Mutations at the interface between a nanobody and a YCII-related domain

The target was a YCII-related domain-containing protein from an Actinomycetes bacterium, and the sequence used may be one domain of it. The site was an acidic surface with hydrophobic patches, formed by two helices and the neighbouring strands and loops. All structures and effects below come from computed predictions of the interface, not from measurement.

Target sequence: MTVTEPCYVAECTYAKDAAAKRAPFREAHLARVGMLSDEGALLLAGAFDDMSASLLVFAVESKEAVAAIIETDVYWKNKVWTSYKIRRLNRVVLEDR

Starting nanobody: QVQLVESGGGLVQAGGSLRLSCAASGRTFRIIAVGWFRQAPGKERESVAAIRTRSGTTHYADSVKGRFTISRDNSKNTVYLQMNSLKPEDTAVYYCAAAVRYYYRSGTKYEYWGQGTQVTVSS

A model of the two together, with the target as the first chain:
């Protein structure tokens, strides 16, 4: 039986020079991504190949929680990300558990 | 909806061992953490051990470190609490509980609970 579950998809727009700009912060950013994944908050994280944006998929309680997580990220604080858009998605659960 | 059923409780002499099981059913893919809790008569319920389902990271109360081990089976639908070197103060009803969602401001909330299994450690 196919199961769906709500989540939040955030697209975080990179600054024009983000590849260079993120370099000093990337280790700390990826460590936080790992922690959020371990805690079950983050289902998917990545950067688009053209370096236009990050895509993050969250299993958290609200858009407000997603915004708070983004705005406390080192990438937000250091203007690696310049804006973000959050949409609610009813994802198809594909994990074999 | 997640259901949890504990088993493995009983009467054991001090210094002995017991292994508790927590069998999960229903929407188990939602489970991000499983915890063991205990409540002795007249006392508040306390956390004993927890395991994160994705990483396997474990946490233990100071009173049980080195004596108790939480683990999961290969199917990942059953969580165990191995209790060694048991003491009379470990006597309590033991509950397993599951968290299914991360709450940014409040952290891990255990929203699904089993009915409990009695552990009695005699002198």
């Amino acid at each position: 039986m196919t199961v769906t579950e709500p989540c939040y998809v955030a697209e975080c727009t990179y600054a024009k020079d983000a590849a260079a700009k993120r370099a000093p912060f990337r280790e700390a950013h990826l460590a936080r991504v790992g922690m959020l994944s371990d805690e079950g908050a983050l289902l998917l994280a990545g950067a688009f190949d053209d370096m236009s944006a990050s895509l993050l998929v969250f299993a958290v309680e609200s858009k407000e929680a997603v915004a708070a997580i983004i705005e406390t990220d080192v990438y937000w604080k250091n203007k690696v990300w310049t804006s973000y858009k959050i949409r609610r998605l009813n994802r198809v659960v594909l994990e074999d558990r | 909806q997640v259901q949890l059923v504990e088993s493995g409780g009983g009467l054991v002499q001090a210094g002995g061992s017991l292994r508790l099981s927590c069998a999960a059913s229903g929407r188990t893919f939602r489970i991000i953490a499983v915890g063991w809790f205990r409540q002795a008569p007249g006392k508040e319920r306390e956390s004993v051990a927890a395991i994160r389902t994705r990483s396997g990271t474990t946490h233990y109360a100071d009173s049980v470190k080195g004596r108790f081990t939480i683990s999961r089976d290969n199917s990942k639908n059953t969580v165990y609490l191995q209790m060694n070197s048991l003491k009379p103060e470990d006597t309590a009803v033991y509950y397993c509980a599951a968290a299914v969602r991360y709450y940014y401001r409040s952290g891990t909330k255990y929203e699904y609970w089993g009915q409990g299994t009695q552990v009695t450690v005699s002198s």

Residues are numbered sequentially along each chain, not by an antibody scheme. In CDR1 of the starting nanobody, F29 lay against target V3, E5, V93 and R97, R30 formed a salt bridge with E5, and I32 rested on G40. In CDR2, R54 hydrogen-bonded to the backbone of target L42, and S55 to D38. In CDR3, R101 and Y103 met target E61, Y102 contacted E39 and A41, and Y104 lay against A68 and I69 with a backbone hydrogen bond to E61. Each variant carried mutations in the nanobody and was compared with its parent, the best design up to that point.

The variant with F29L, S55R and Y102I came out behind in the prediction. It could not be placed reliably on the target, so its contacts were unknown. Isoleucine cannot make the hydrogen bond that Y102 made to target E39, and leucine offers V3 and V93 less surface than phenylalanine, so either change may have contributed.

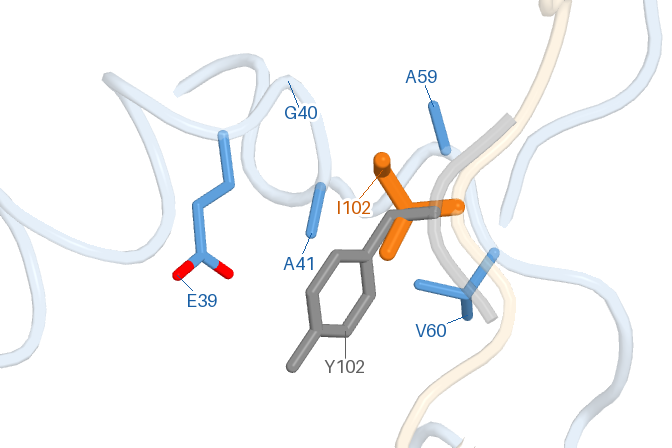
Y102I beside target E39, A41 and V60, with the old side chain in gray, the new one in orange and target residues in blue. Each close-up shows one of several predicted models, with close polar atoms joined by dashes; a bond that most other predictions lack is treated as absent in the text.

Predicted affinity decreased with S55G, Y102L and Y104S, and the binding geometry was uncertain. Both tyrosines had supplied broad contacts, Y102 with target E39 and A41, and Y104 with A68 and I69. A small, polar serine would probably cover the latter hydrophobic pair poorly.

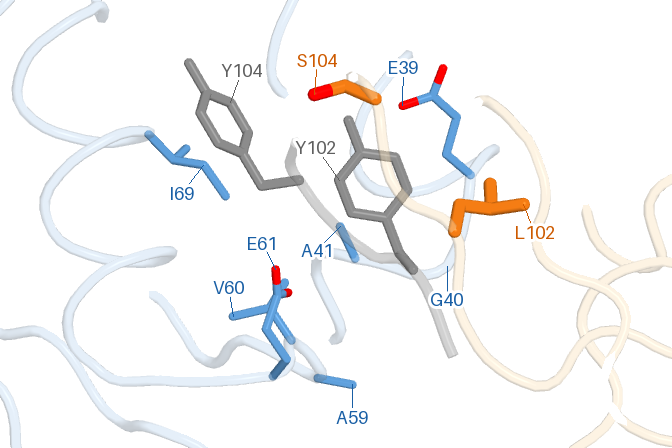
Y102L and Y104S, overlaid on the parent's pose, near target E39, A41, E61 and I69.

R54Q with Y103K was predicted to be damaging and gave no dependable model of the complex. The shorter glutamine may have failed to reach the backbone of target L42. Lysine offered a charge complementary to target E61, but removed the ring that had rested against it.

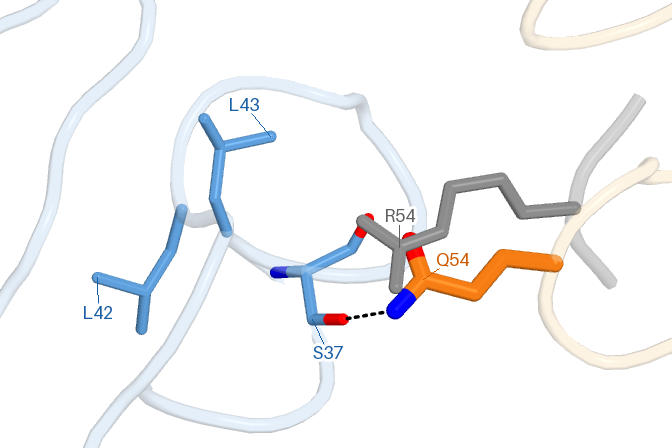
R54Q with target S37, L42 and L43.

I32Y and R105G were predicted to be tolerated, with no clear change, and the parent was retained. Y32 extended the contact with target G40 to E39, while position 105 had no stable contact as either residue. Elsewhere, nanobody F29 exchanged target V3 for D96, S55 gained a backbone hydrogen bond to D38, and Y102 reached V60. These additional contacts brought no net benefit.

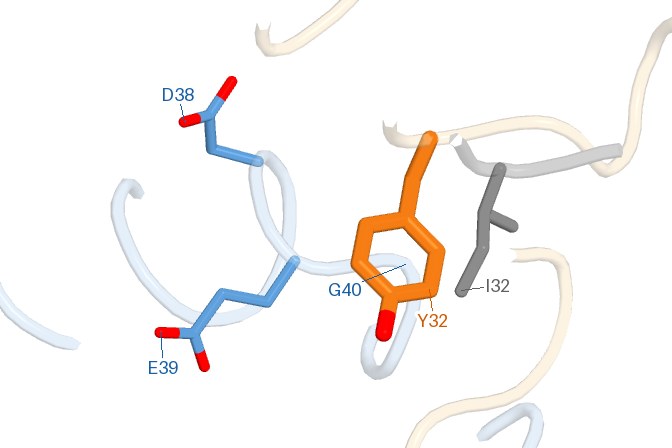
I32Y with target D38, E39 and G40.

The variant with R30L and Y102W came out ahead in the prediction and became the parent. L30 gave up the salt bridge to target E5 but stayed against that residue. W102 lost the hydrogen bond to target E39, kept contact with E39 and A41, and reached L36, while nanobody Y104 added target A65. Wider hydrophobic contact from the larger ring may have outweighed the lost polar interactions, although neither mutation was tested alone.

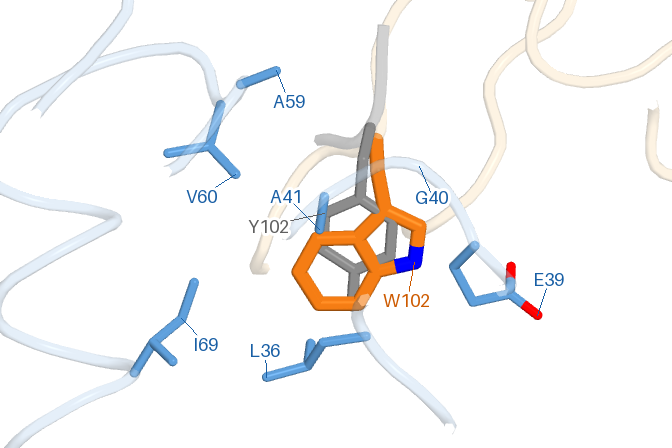
Y102W among target L36, E39, A41, V60 and I69.

With L30F, S55D and R101K, predicted affinity decreased sharply, and no reliable arrangement of the two proteins emerged. In the parent, L30 touched target E5, S55 touched D38, and R101 lay along V60 and E61. An aspartate at 55 would put a negative charge beside D38, making repulsion one plausible cause.

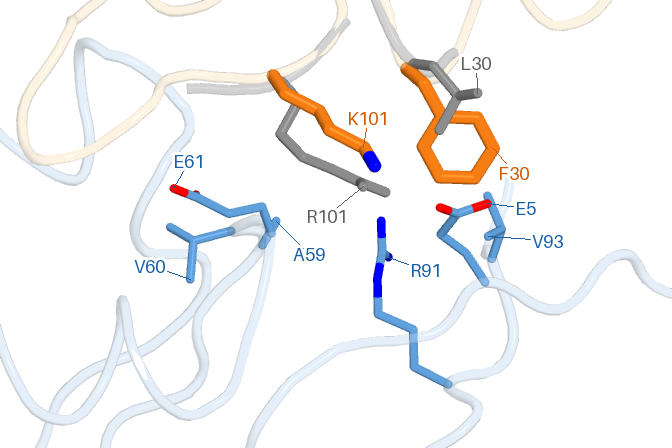
R101K and L30F, overlaid on the parent's pose, near target E5, V60, E61 and V93.

R52T with S55G came out level with the parent in the prediction and was not adopted. Nanobody R52 had formed a salt bridge with target E39, whereas T52 touched and hydrogen-bonded to D38. G55 bonded to D38 through its backbone, and W102 gained a hydrogen bond to E39. The new bonds appeared roughly to balance the lost ion pair.

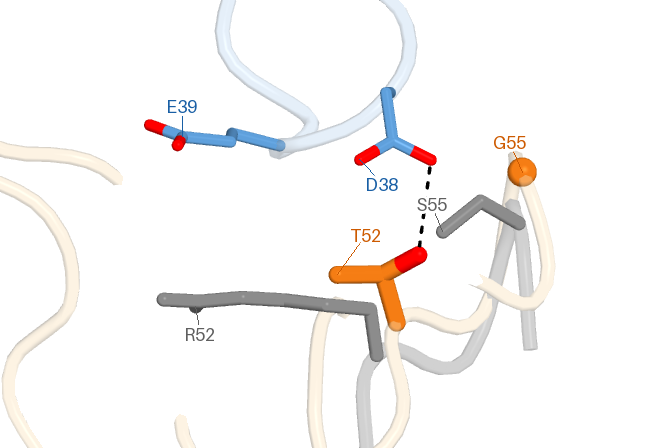
R52T and S55G with target D38 and E39.

The combination of R27H, S55I and Y103N was predicted to be severely damaging, and left the nanobody's position unresolved. Histidine, shorter and mostly uncharged, would be unlikely to keep the parent's salt bridge from R27 to target E5. The other mutations put a branched hydrocarbon beside target D38 and removed the ring next to E61.

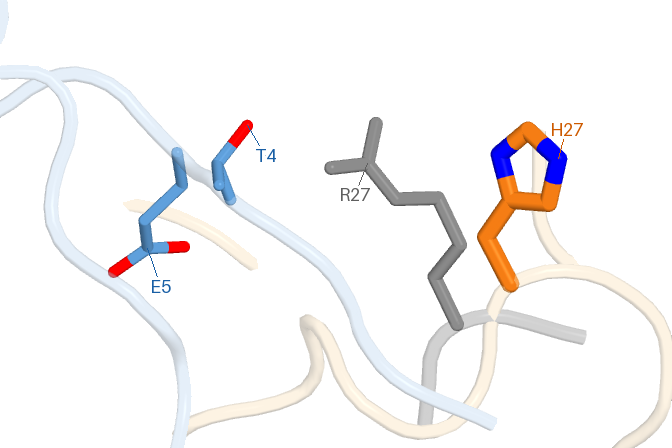
R27H with target T4 and E5.

I32R and S55R came out far behind in the prediction. Where I32 had only grazed target E39 and G40, R32 formed a salt bridge with E5 and a hydrogen bond to the G40 backbone, but also approached the like-charged target R91. R55 stayed against target D38, and nanobody R54 gained a bond to the L43 backbone. Meanwhile, nanobody R27 and L30 both lost their contacts with E5. The new salt bridge may therefore have displaced existing interactions while adding repulsion.

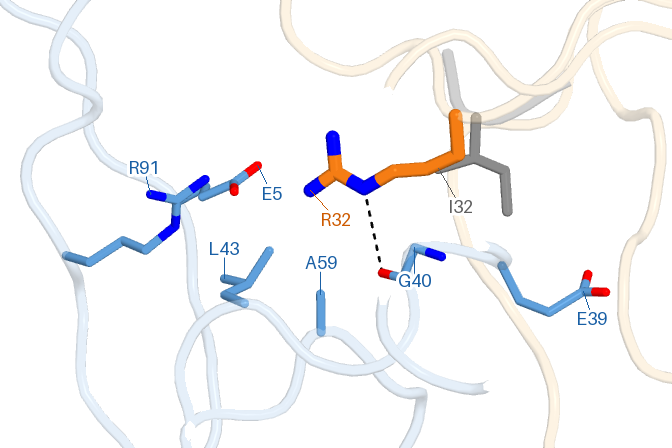
I32R among target E5, E39, G40 and R91.

Predicted affinity decreased steeply with W102Y and R105E, and the complex could not be modelled with confidence. The return to tyrosine shrank the ring that had spanned target L36, E39 and A41. Because R105 had no stable contact, losing tryptophan was the more direct explanation, although the charge reversal could have acted at a distance.

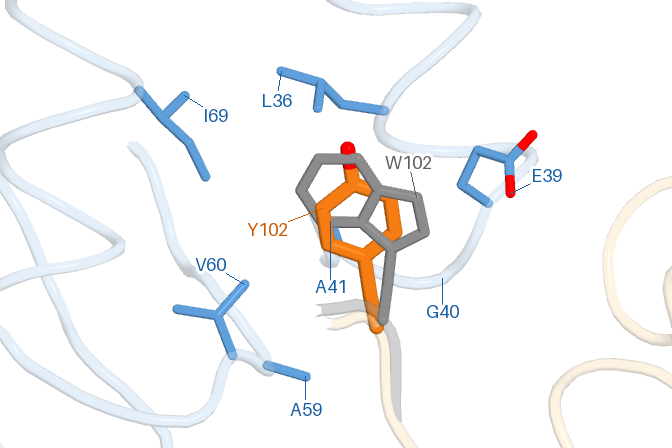
W102Y among target L36, E39, A41, V60 and I69.

R27M with I32V was predicted to be strongly damaging. M27 lost the salt bridge to target E5 and found no lasting replacement, while V32 brushed E39 and G40 as lightly as isoleucine had. The salt bridge was the only evident loss, which suggested that position 27 needed its positive charge as well as its length.

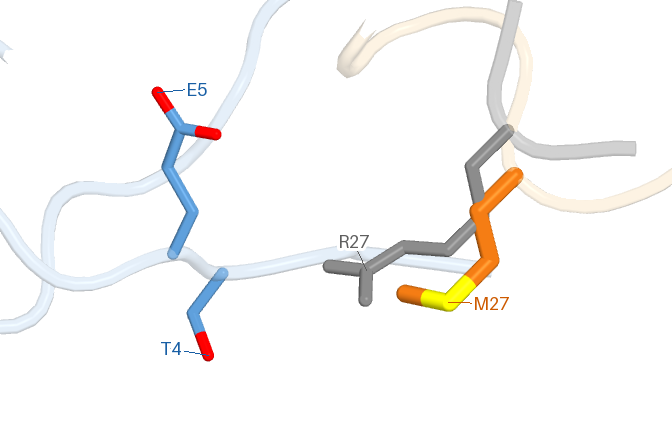
R27M with target T4 and E5.

The variant with F29G, R101Y and Y103A came out far behind in the prediction, with no trustworthy placement on the target. Glycine and alanine removed the rings that had covered target V3 and V93, and E61, respectively. Tyrosine replaced a flexible chain beside target V60 and E61 with a rigid ring. Any of these could have disrupted the fit.

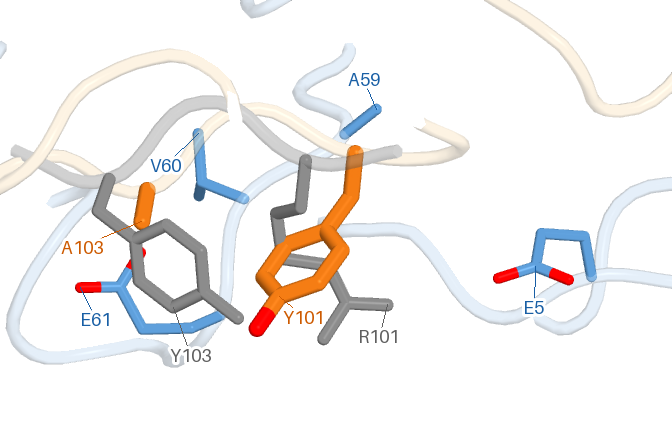
R101Y and Y103A with target E5, A59, V60 and E61.

With R52T, R101M and T108V, predicted affinity increased, and all three mutations were carried forward. T52 again exchanged the salt bridge with target E39 for a hydrogen bond to D38. M101 kept arginine's contacts with V60 and E61, suggesting that a flexible chain sufficed there without a charge. V108 lost threonine's hydrogen bond to target E39, while nanobody W102 gained one to that residue and also reached I69. R52T had been neutral alongside S55G, so the other two mutations may have mattered more, but their effects were not separated.

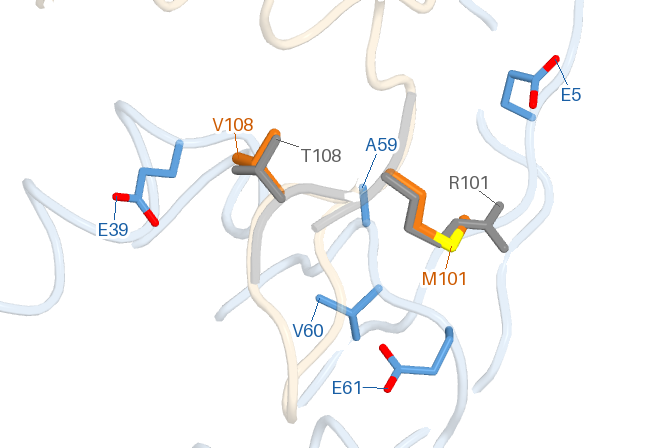
R101M and T108V with target E39, A59, V60 and E61.

L30V, R54K and M101Y together were predicted to be highly damaging, and the mode of binding became uncertain. In this parent R54 hydrogen-bonded to target S37, a bond that lysine, with less reach and fewer donor groups, might not preserve. Valine shortened the side chain touching target E5, and tyrosine again placed a ring beside V60 and E61.

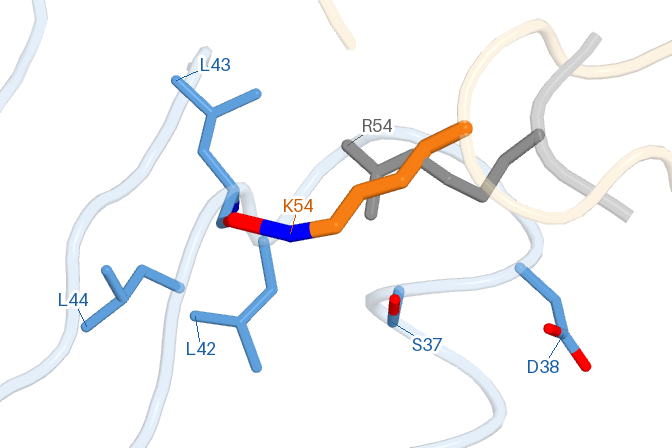
R54K with target S37, D38, L42 and L43.

R54F with Y104L came out well behind in the prediction, a large loss that left no reliable contacts to inspect. A phenylalanine side chain cannot hydrogen-bond to target S37. Leucine remained hydrophobic, but may have been too small to span target A65, A68 and I69 as tyrosine had.

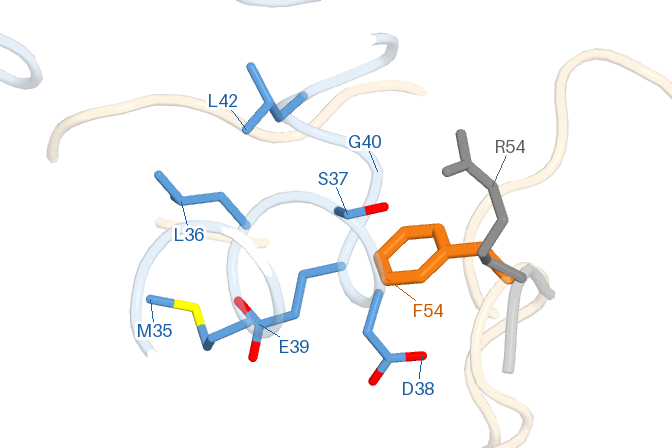
R54F, overlaid on the parent's pose, near target L36, S37, D38 and L42.

R27H, M101W and Y104V produced a large decrease in predicted affinity, and the nanobody's orientation was poorly defined. The mutations probably weakened the salt bridge to target E5, crowded V60 and E61, and left less side chain against the helix carrying A65, A68 and I69.

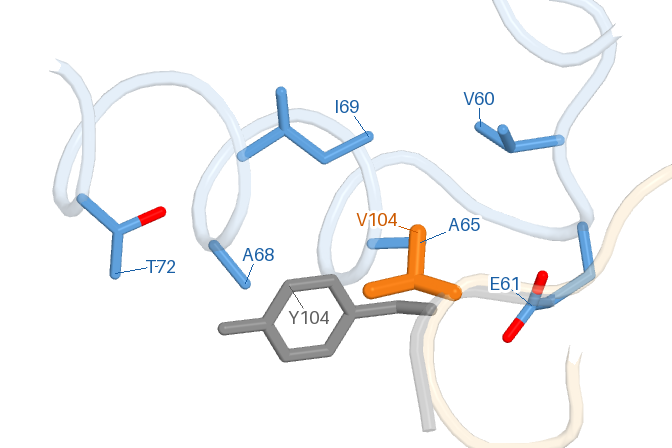
Y104V with target E61, A65, A68 and I69.

The combination of F29M, S55G and R105E was predicted to be advantageous and was kept. M29 retained contact with target V3 and V93 and exchanged E5 for E95. G55 lost serine's side-chain interactions with target D38 but preserved the backbone hydrogen bond, and position 105 still had no stable partner. These contacts did not clearly explain the gain. The presence of R105E here did strengthen the inference that W102Y caused the earlier loss.

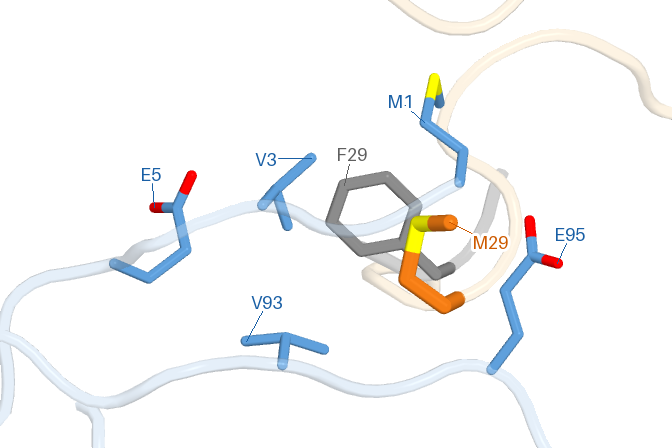
F29M with target V3, E5, V93 and E95.

This variant was the best design overall and came out far ahead of the starting nanobody in the prediction, with a moderately confident interface. It carried F29M, R30L, R52T, S55G, R101M, Y102W, R105E and T108V.

Final nanobody: QVQLVESGGGLVQAGGSLRLSCAASGRTMLIIAVGWFRQAPGKERESVAAITTRGGTTHYADSVKGRFTISRDNSKNTVYLQMNSLKPEDTAVYYCAAAVMWYYESGVKYEYWGQGTQVTVSS

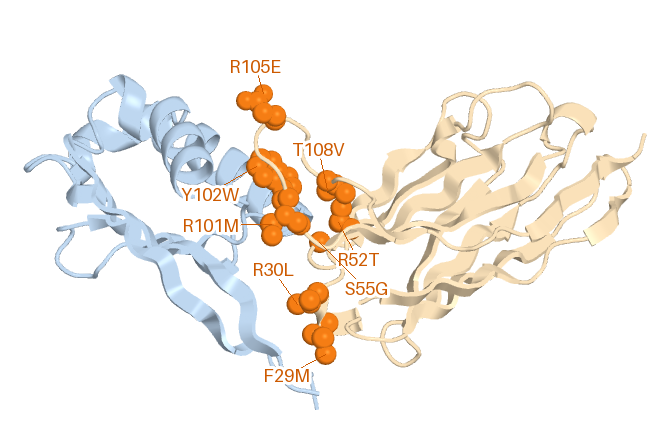
The final complex, with the target in pale blue, the nanobody in pale orange and side chains that differ from the start as orange spheres.

Because mutations always came in groups, the preferences at single positions are inferences. The predictions favored an aromatic CDR3 across the two target helices. Tryptophan at 102 covered target L36, A41, V60 and I69 while hydrogen-bonding to E39, tyrosine at 103 rested on E61, and tyrosine at 104 covered A65, A68 and I69. Beside them, a flexible methionine at 101 suited target V60.

In CDR1, the predictions favored arginine at 27 for the salt bridge to target E5, hydrophobic chains at 29 and 30 over the V3 and V93 patch, and isoleucine at 32 against G40. In CDR2, they favored small residues, T52, G55 and T57, hydrogen-bonding to target D38, with arginine at 54 reaching S37.

The predictions disfavored variants that replaced nanobody R27 or R54, shrank the rings at 102 to 104, put an aromatic residue at 101, or enlarged position 55 beyond serine. Despite the acidic site, they did not reward positive charge in general: the final design had shed four arginines, while keeping the two at 27 and 54 that had specific polar partners.